Changing a nanobody against holo-[acyl-carrier-protein] synthase

The target is bacterial holo-[acyl-carrier-protein] synthase: MIVGLGLDVVEVARVAQALARHGERFLFRCFLPGELARPHDPEHVAGLFAAKEAAFKALGTGWGEGVGWHDVVVERDAAGKPNLTFHGPAQERMQTLGAQRVLVSITHTDHWAAAVVILSL

The starting nanobody, numbered sequentially along its chain, is: QVQLAETGGGLVQPGGARTLSCAASESVAGMKTTGWYRQAPGKPRELVAEITDDGRTKYGDSLKGRFTISRDNAANTVNLQMNNLAPEDTALYYCNARVLRRDYTQVYWGQGTQVTVSS

All structures and binding effects here are computed predictions, not measurements.

Does L100Q/Y104Q make this binder stickier to the target? No, it is predicted to be far less sticky. In CDR3, Leu100 lies against the target's Glu75 and Asp77, and Tyr104 against its Arg101 and Leu103. With two glutamines, no dependable pose emerges. Losing nonpolar surface may be the cause, though either change could be responsible.

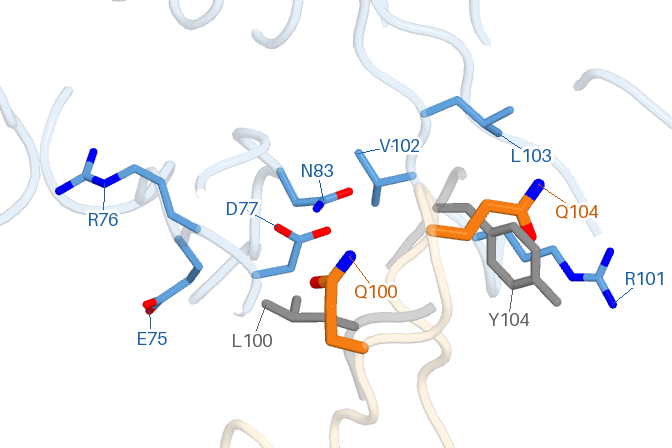
L100Q/Y104Q overlaid on the earlier pose near the target's Glu75, Asp77, Arg101 and Leu103, with old side chains gray, new ones orange and target residues blue. Each close-up shows one of several predicted models, with close polar atoms joined by dashes; some don't hold up in repeat predictions, and the text doesn't count them.

Is it fair to say that K58R/D103G outperforms the starting design? Yes, in the prediction it does. Lys58 in CDR2 has no stable contact, whereas arginine forms a salt bridge with the target's Asp71, hydrogen-bonds to its His70 backbone and rests on His87. In CDR3, Gly103 gives up the aspartate's salt bridge to target Lys81, and the binder's Thr33 gains contact with target His87. Arginine's reach and extra hydrogen-bond donors plausibly help, but the two changes are not separated. Both carry forward.

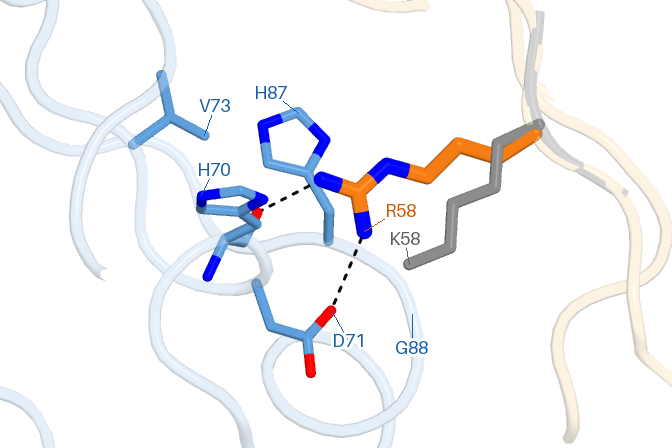
K58R by the target's His70, Asp71 and His87, with the old binder overlaid on the new pose.

How would T33S/Y104F fare against the best design so far? Likely far worse, with no clear placement on the target. Serine removes a methyl from the CDR1 threonine that touches the target's His87, and phenylalanine removes the hydroxyl from the ring lying on its Arg101 and Leu103. Either small deletion could matter.

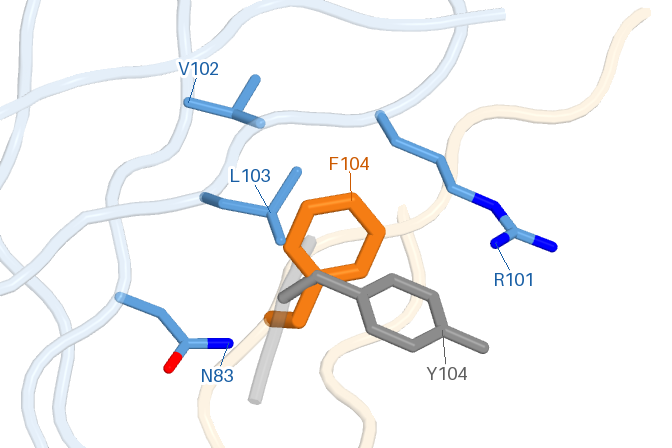
Y104F overlaid on the earlier pose near the target's Asn83, Arg101 and Leu103.

How does T105G change affinity? It is predicted to lower it sharply. Thr105 in CDR3 pairs backbone to backbone with the target's Val102, while its hydroxyl bonds to the backbone of target Leu84. The glycine mutant finds no settled pose, probably because it loses that hydroxyl and loosens a segment lying along a target strand.

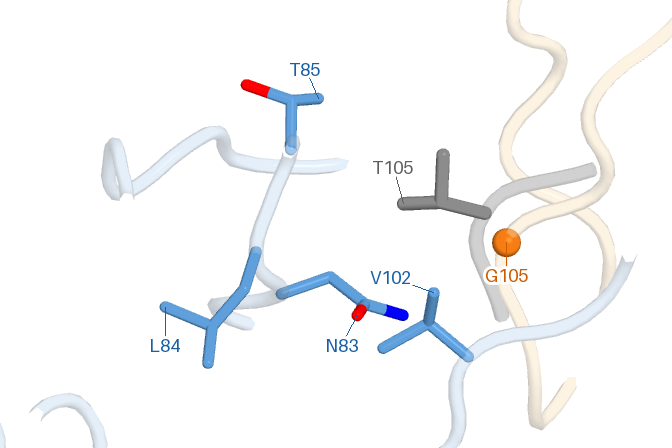
T105G beside the target's Leu84 and Val102.

Would you agree that T33G/R58S is a better binder? The prediction disagrees: it binds far worse, and its position becomes uncertain. Glycine removes the side chain touching the target's His87, and serine is too short and uncharged to replace Arg58 at the target's His70 and Asp71. Both losses may contribute.

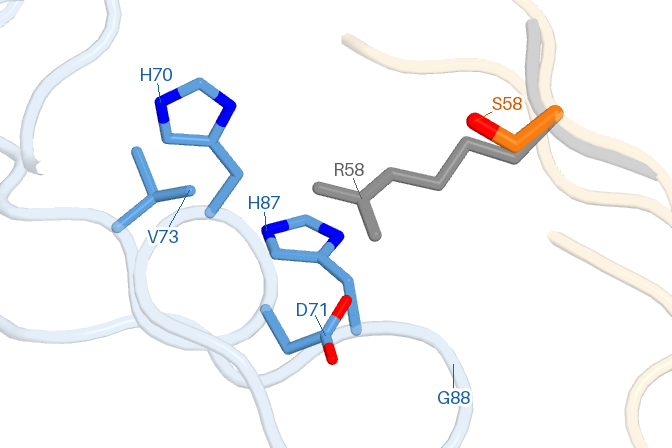
R58S overlaid on the earlier pose near the target's His70, Asp71 and His87.

What should R56K do to complex formation? It is predicted to disfavour it. Arg56 in CDR2 only grazes the target's Leu32, and lysine keeps the charge while brushing the target's Pro33. Such faint contacts do not explain the loss.

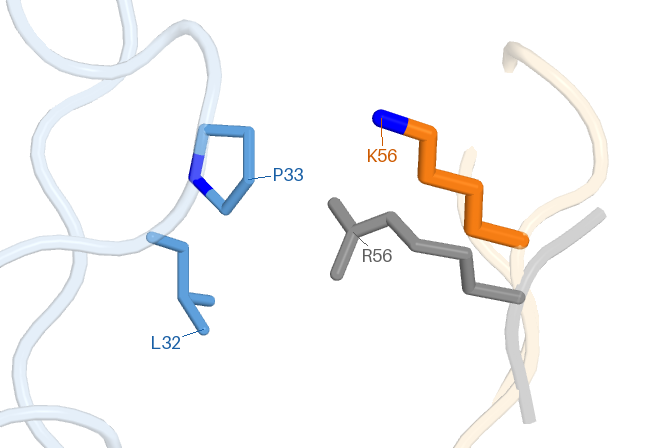
R56K near the target's Leu32 and Pro33.

Does E50Q/R58Y make the binder stickier? No, it is modelled as much less sticky, without a reliable pose. Glu50 in CDR2 touches and hydrogen-bonds to the target's His87. Glutamine keeps the shape but drops the charge, while tyrosine cannot reproduce Arg58's salt bridge to target Asp71. This patch may depend on either charge or both.

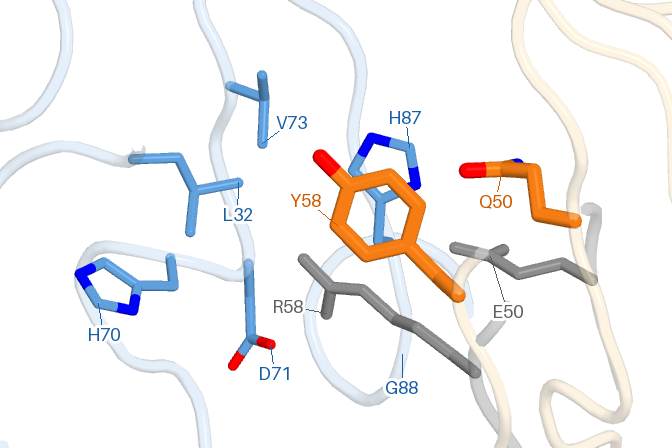
E50Q/R58Y near the target's His70, Asp71 and His87.

Can we say that K32L/R58V outperforms the best design so far? No, it is predicted to underperform badly, with no convincing complex. Lys32 in CDR1 pairs with the target's Glu75, and Arg58 with its Asp71. Two hydrophobic side chains now replace the partners of these acids, which probably suits this polar surface poorly.

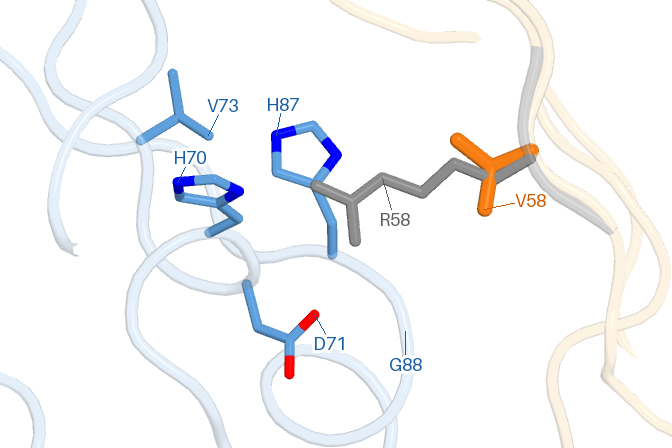
R58V overlaid on the earlier pose near the target's His70, Asp71 and His87.

Were the binder to carry L100G/Y104F, how would it fare? It is expected to do far worse, and its pose is unresolved. Glycine removes the leucine resting on the target's Glu75 and adds flexibility to CDR3. Position 104 also loses its hydroxyl, so the blame cannot be assigned.

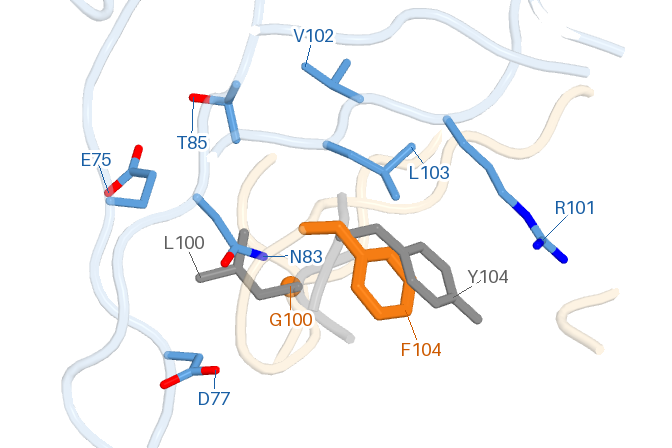
L100G/Y104F overlaid on the earlier pose near the target's Glu75, Arg101 and Leu103.

What does R56K/Y104F do to affinity? It probably lowers it greatly. R56K alone is a milder setback and still gives a defined pose, whereas this mutant does not, which points to Y104F as an added cost. The contacts do not show why: Tyr104 bonds to the target's Asn83 through its own backbone, and phenylalanine keeps a ring to offer target Arg101 and Leu103.

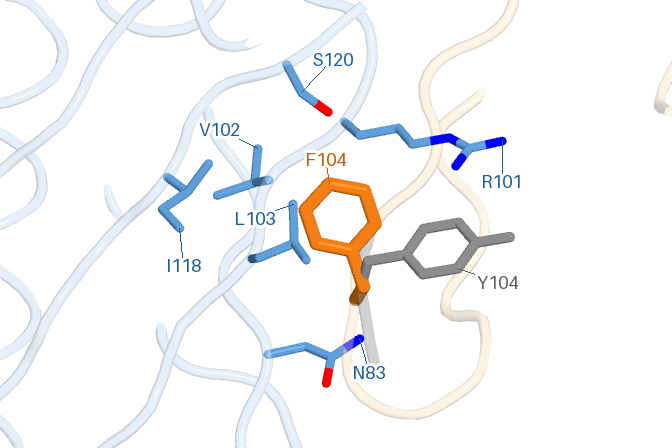
Y104F overlaid on the earlier pose among the target's Asn83, Arg101 and Leu103.

Suppose someone claims that E50Y/V107L binds better: should we agree? No, predicted binding is far worse, with no trustworthy pose. Tyrosine puts a bulky ring where Glu50 bonds to the target's His87. Val107 in CDR3 fits against the target's Gln91, Met94 and Gln100 and pairs with the last one's backbone, so the longer leucine may crowd that spot. Either could be the problem.

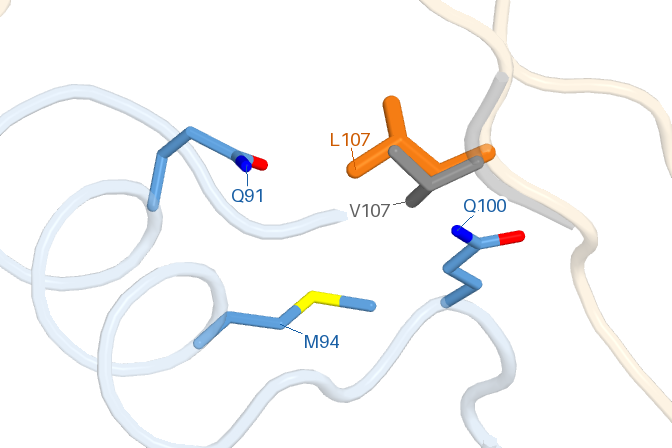
V107L beside the target's Gln91, Met94 and Gln100.

What would you predict for complex formation with L100R/Y104G? It is computed to be strongly disfavoured, and the binder has no clear seat. Arginine might suit the target's Glu75, which Leu100 touches, but glycine simultaneously strips away the ring covering target Arg101 and Leu103. Any benefit of the new charge is hidden.

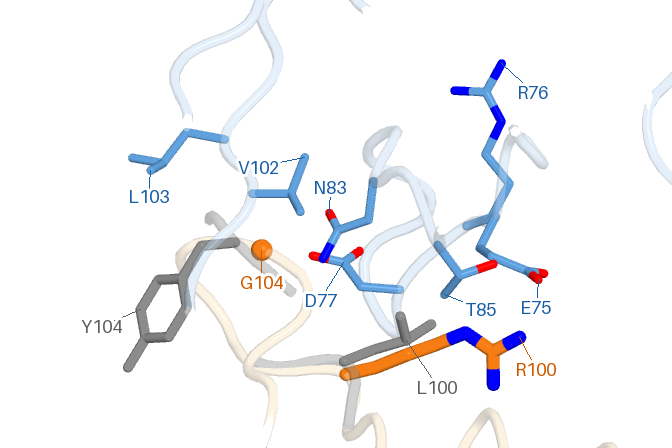
L100R/Y104G overlaid on the earlier pose near the target's Glu75, Asp77 and Leu103.

Is the binder stickier with G103D/Y104F? No, it is predicted to be far less sticky, and no firm pose remains. Gly103 only skims the target's Asp77 and Leu103, and the change restores the aspartate that originally paired with target Lys81. Since the starting design accommodates that aspartate, suspicion falls again on Y104F, although the reversal may also cost something.

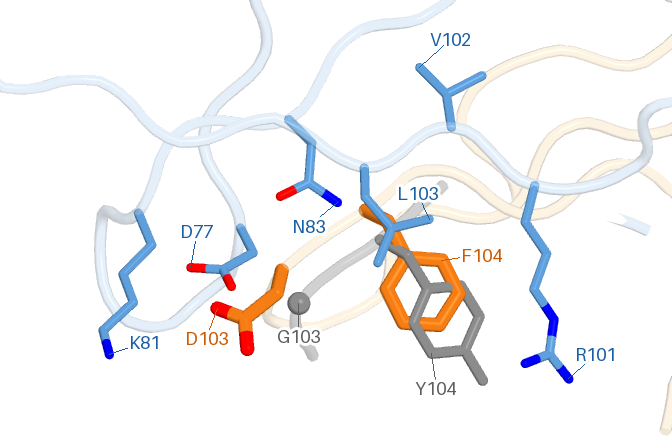
G103D/Y104F overlaid on the earlier pose near the target's Asp77, Lys81 and Arg101.

Is it true that T105I outperforms the best design so far? No, it falls far short in the prediction and lacks a defined pose. Isoleucine keeps threonine's strand-friendly branching but is larger and cannot hydrogen-bond through its side chain to the target's Leu84 backbone. Together with the glycine result, this suggests the hydroxyl matters.

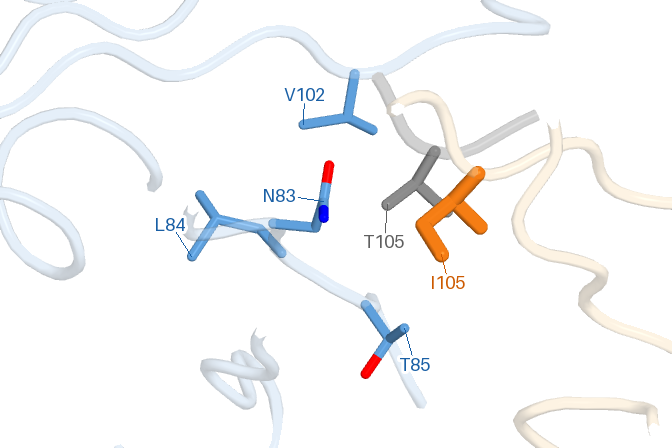
T105I beside the target's Leu84 and Val102.

How would a binder carrying T33V compare? It is predicted to do far better. Valine swaps threonine's hydroxyl for a methyl at almost the same size, and touches the target's His87 just as before. No new contact explains the gain, but a fully nonpolar side chain may sit more comfortably against the histidine ring. T33V joins the best design so far.

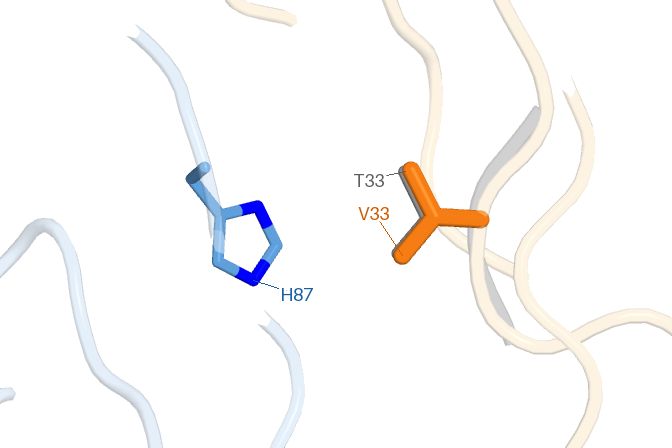
T33V against the target's His87.

How does E50W affect affinity? It likely lowers it a great deal. Tryptophan lies against the target's Leu32 and His87 but loses the glutamate's hydrogen bond to His87. Elsewhere, the binder's Lys32 trades its salt bridge with target Glu75 for a bond to the target's Arg76 backbone, and framework contacts shift. The added bulk apparently cannot replace the polar pairing.

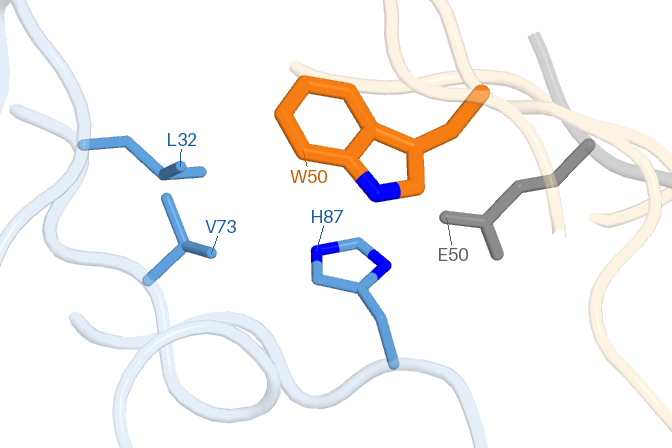
E50W near the target's Leu32, Val73 and His87.

Would you accept the claim that V28I binds better? No, the two are predicted to be about equal. Neither valine nor isoleucine at this CDR1 position makes lasting contact with the target, so the extra carbon probably has little to act on. The best design so far keeps Val28.

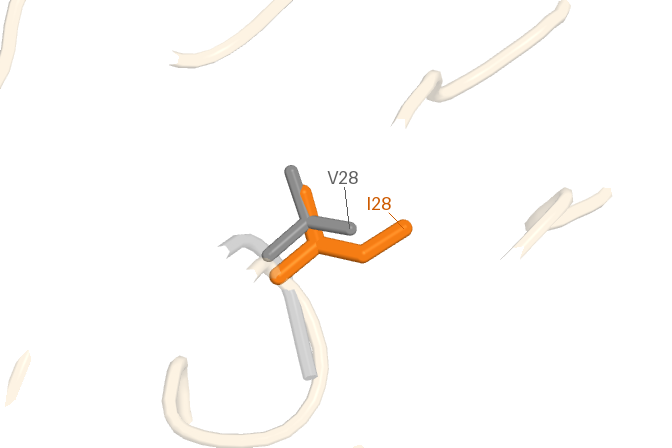
V28I, with no target residue close enough to be drawn.

What is the outlook for complex formation with R102K/T105D? It is predicted to be heavily disfavoured, with no credible pose. Arg102 in CDR3 only brushes the target's Asp77 and Ala79, and lysine retains its charge. Aspartate, however, cannot normally donate a hydrogen bond as Thr105 does to the target's Leu84 backbone. That makes T105D the likelier culprit, though it is not tested alone.

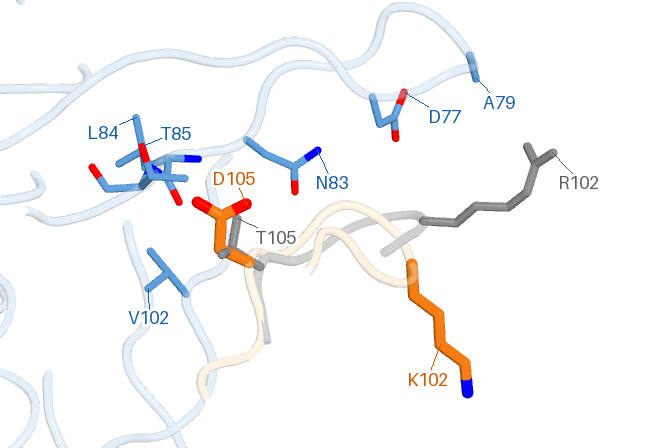
R102K/T105D overlaid on the earlier pose near the target's Asp77, Ala79, Leu84 and Val102.

Does V28I/R98K make the binder stickier? Yes, it is predicted to be stickier. Ile28 still has no regular contact and made no difference alone, so R98K in CDR3 probably deserves the credit. Arg98 bonds to the target's Phe86 backbone and leans on its Gln91. Lysine keeps the first bond, adds one to Gln91 and lies along target Thr85 and His87, perhaps because its smaller tip fits more snugly. Framework Tyr37 gains a bond to the target's Gly88 backbone, while the binder's Lys32 loses its salt bridge. Both changes are kept.

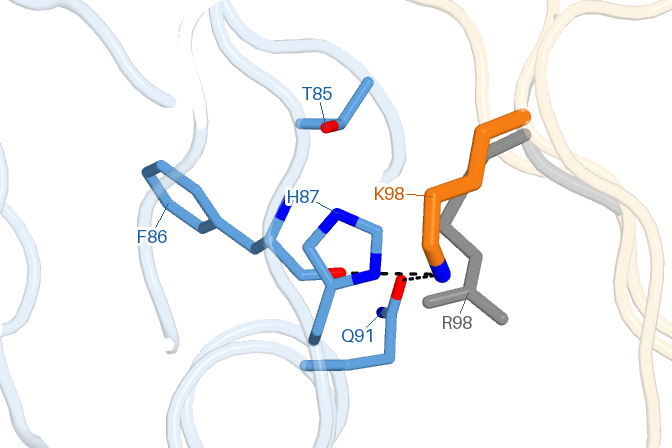
R98K among the target's Thr85, Phe86, His87 and Gln91.

The best design overall carries V28I/T33V/K58R/R98K/D103G and is predicted to bind far better than the start, with a well-defined interface: QVQLAETGGGLVQPGGARTLSCAASESIAGMKVTGWYRQAPGKPRELVAEITDDGRTRYGDSLKGRFTISRDNAANTVNLQMNNLAPEDTALYYCNAKVLRRGYTQVYWGQGTQVTVSS

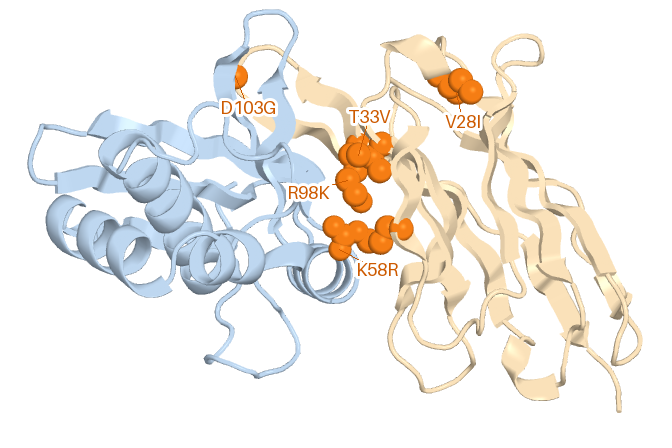
The final complex, with the target pale blue, the binder pale orange and the changed side chains as orange spheres.

For this target, the predictions favor a binder that surrounds His87 with complementary side chains: a small nonpolar valine at 33, a hydrogen-bonding glutamate at 50, an arginine at 58 that also reaches the target's His70 and Asp71, and a lysine at 98 that bonds to its Phe86 and Gln91. They also favor CDR3 pairing with the target's strand at Gln100 and Val102, with Tyr104 covering target Arg101 and Leu103 and the Thr105 hydroxyl bonding to target Leu84. The binder's Leu100 and Val107 supply nonpolar packing, though neither is tested alone, and its framework Tyr37 and Trp109 meet the target's helix around Gln91.

The predictions argue against replacing Thr105, putting a bulky ring at 50, or swapping Arg56 for lysine, an arginine that pairs with the target's Glu75 in the final complex. Every mutant that removes Tyr104 or Arg58 also fares badly, although always alongside a second change, so both are best kept.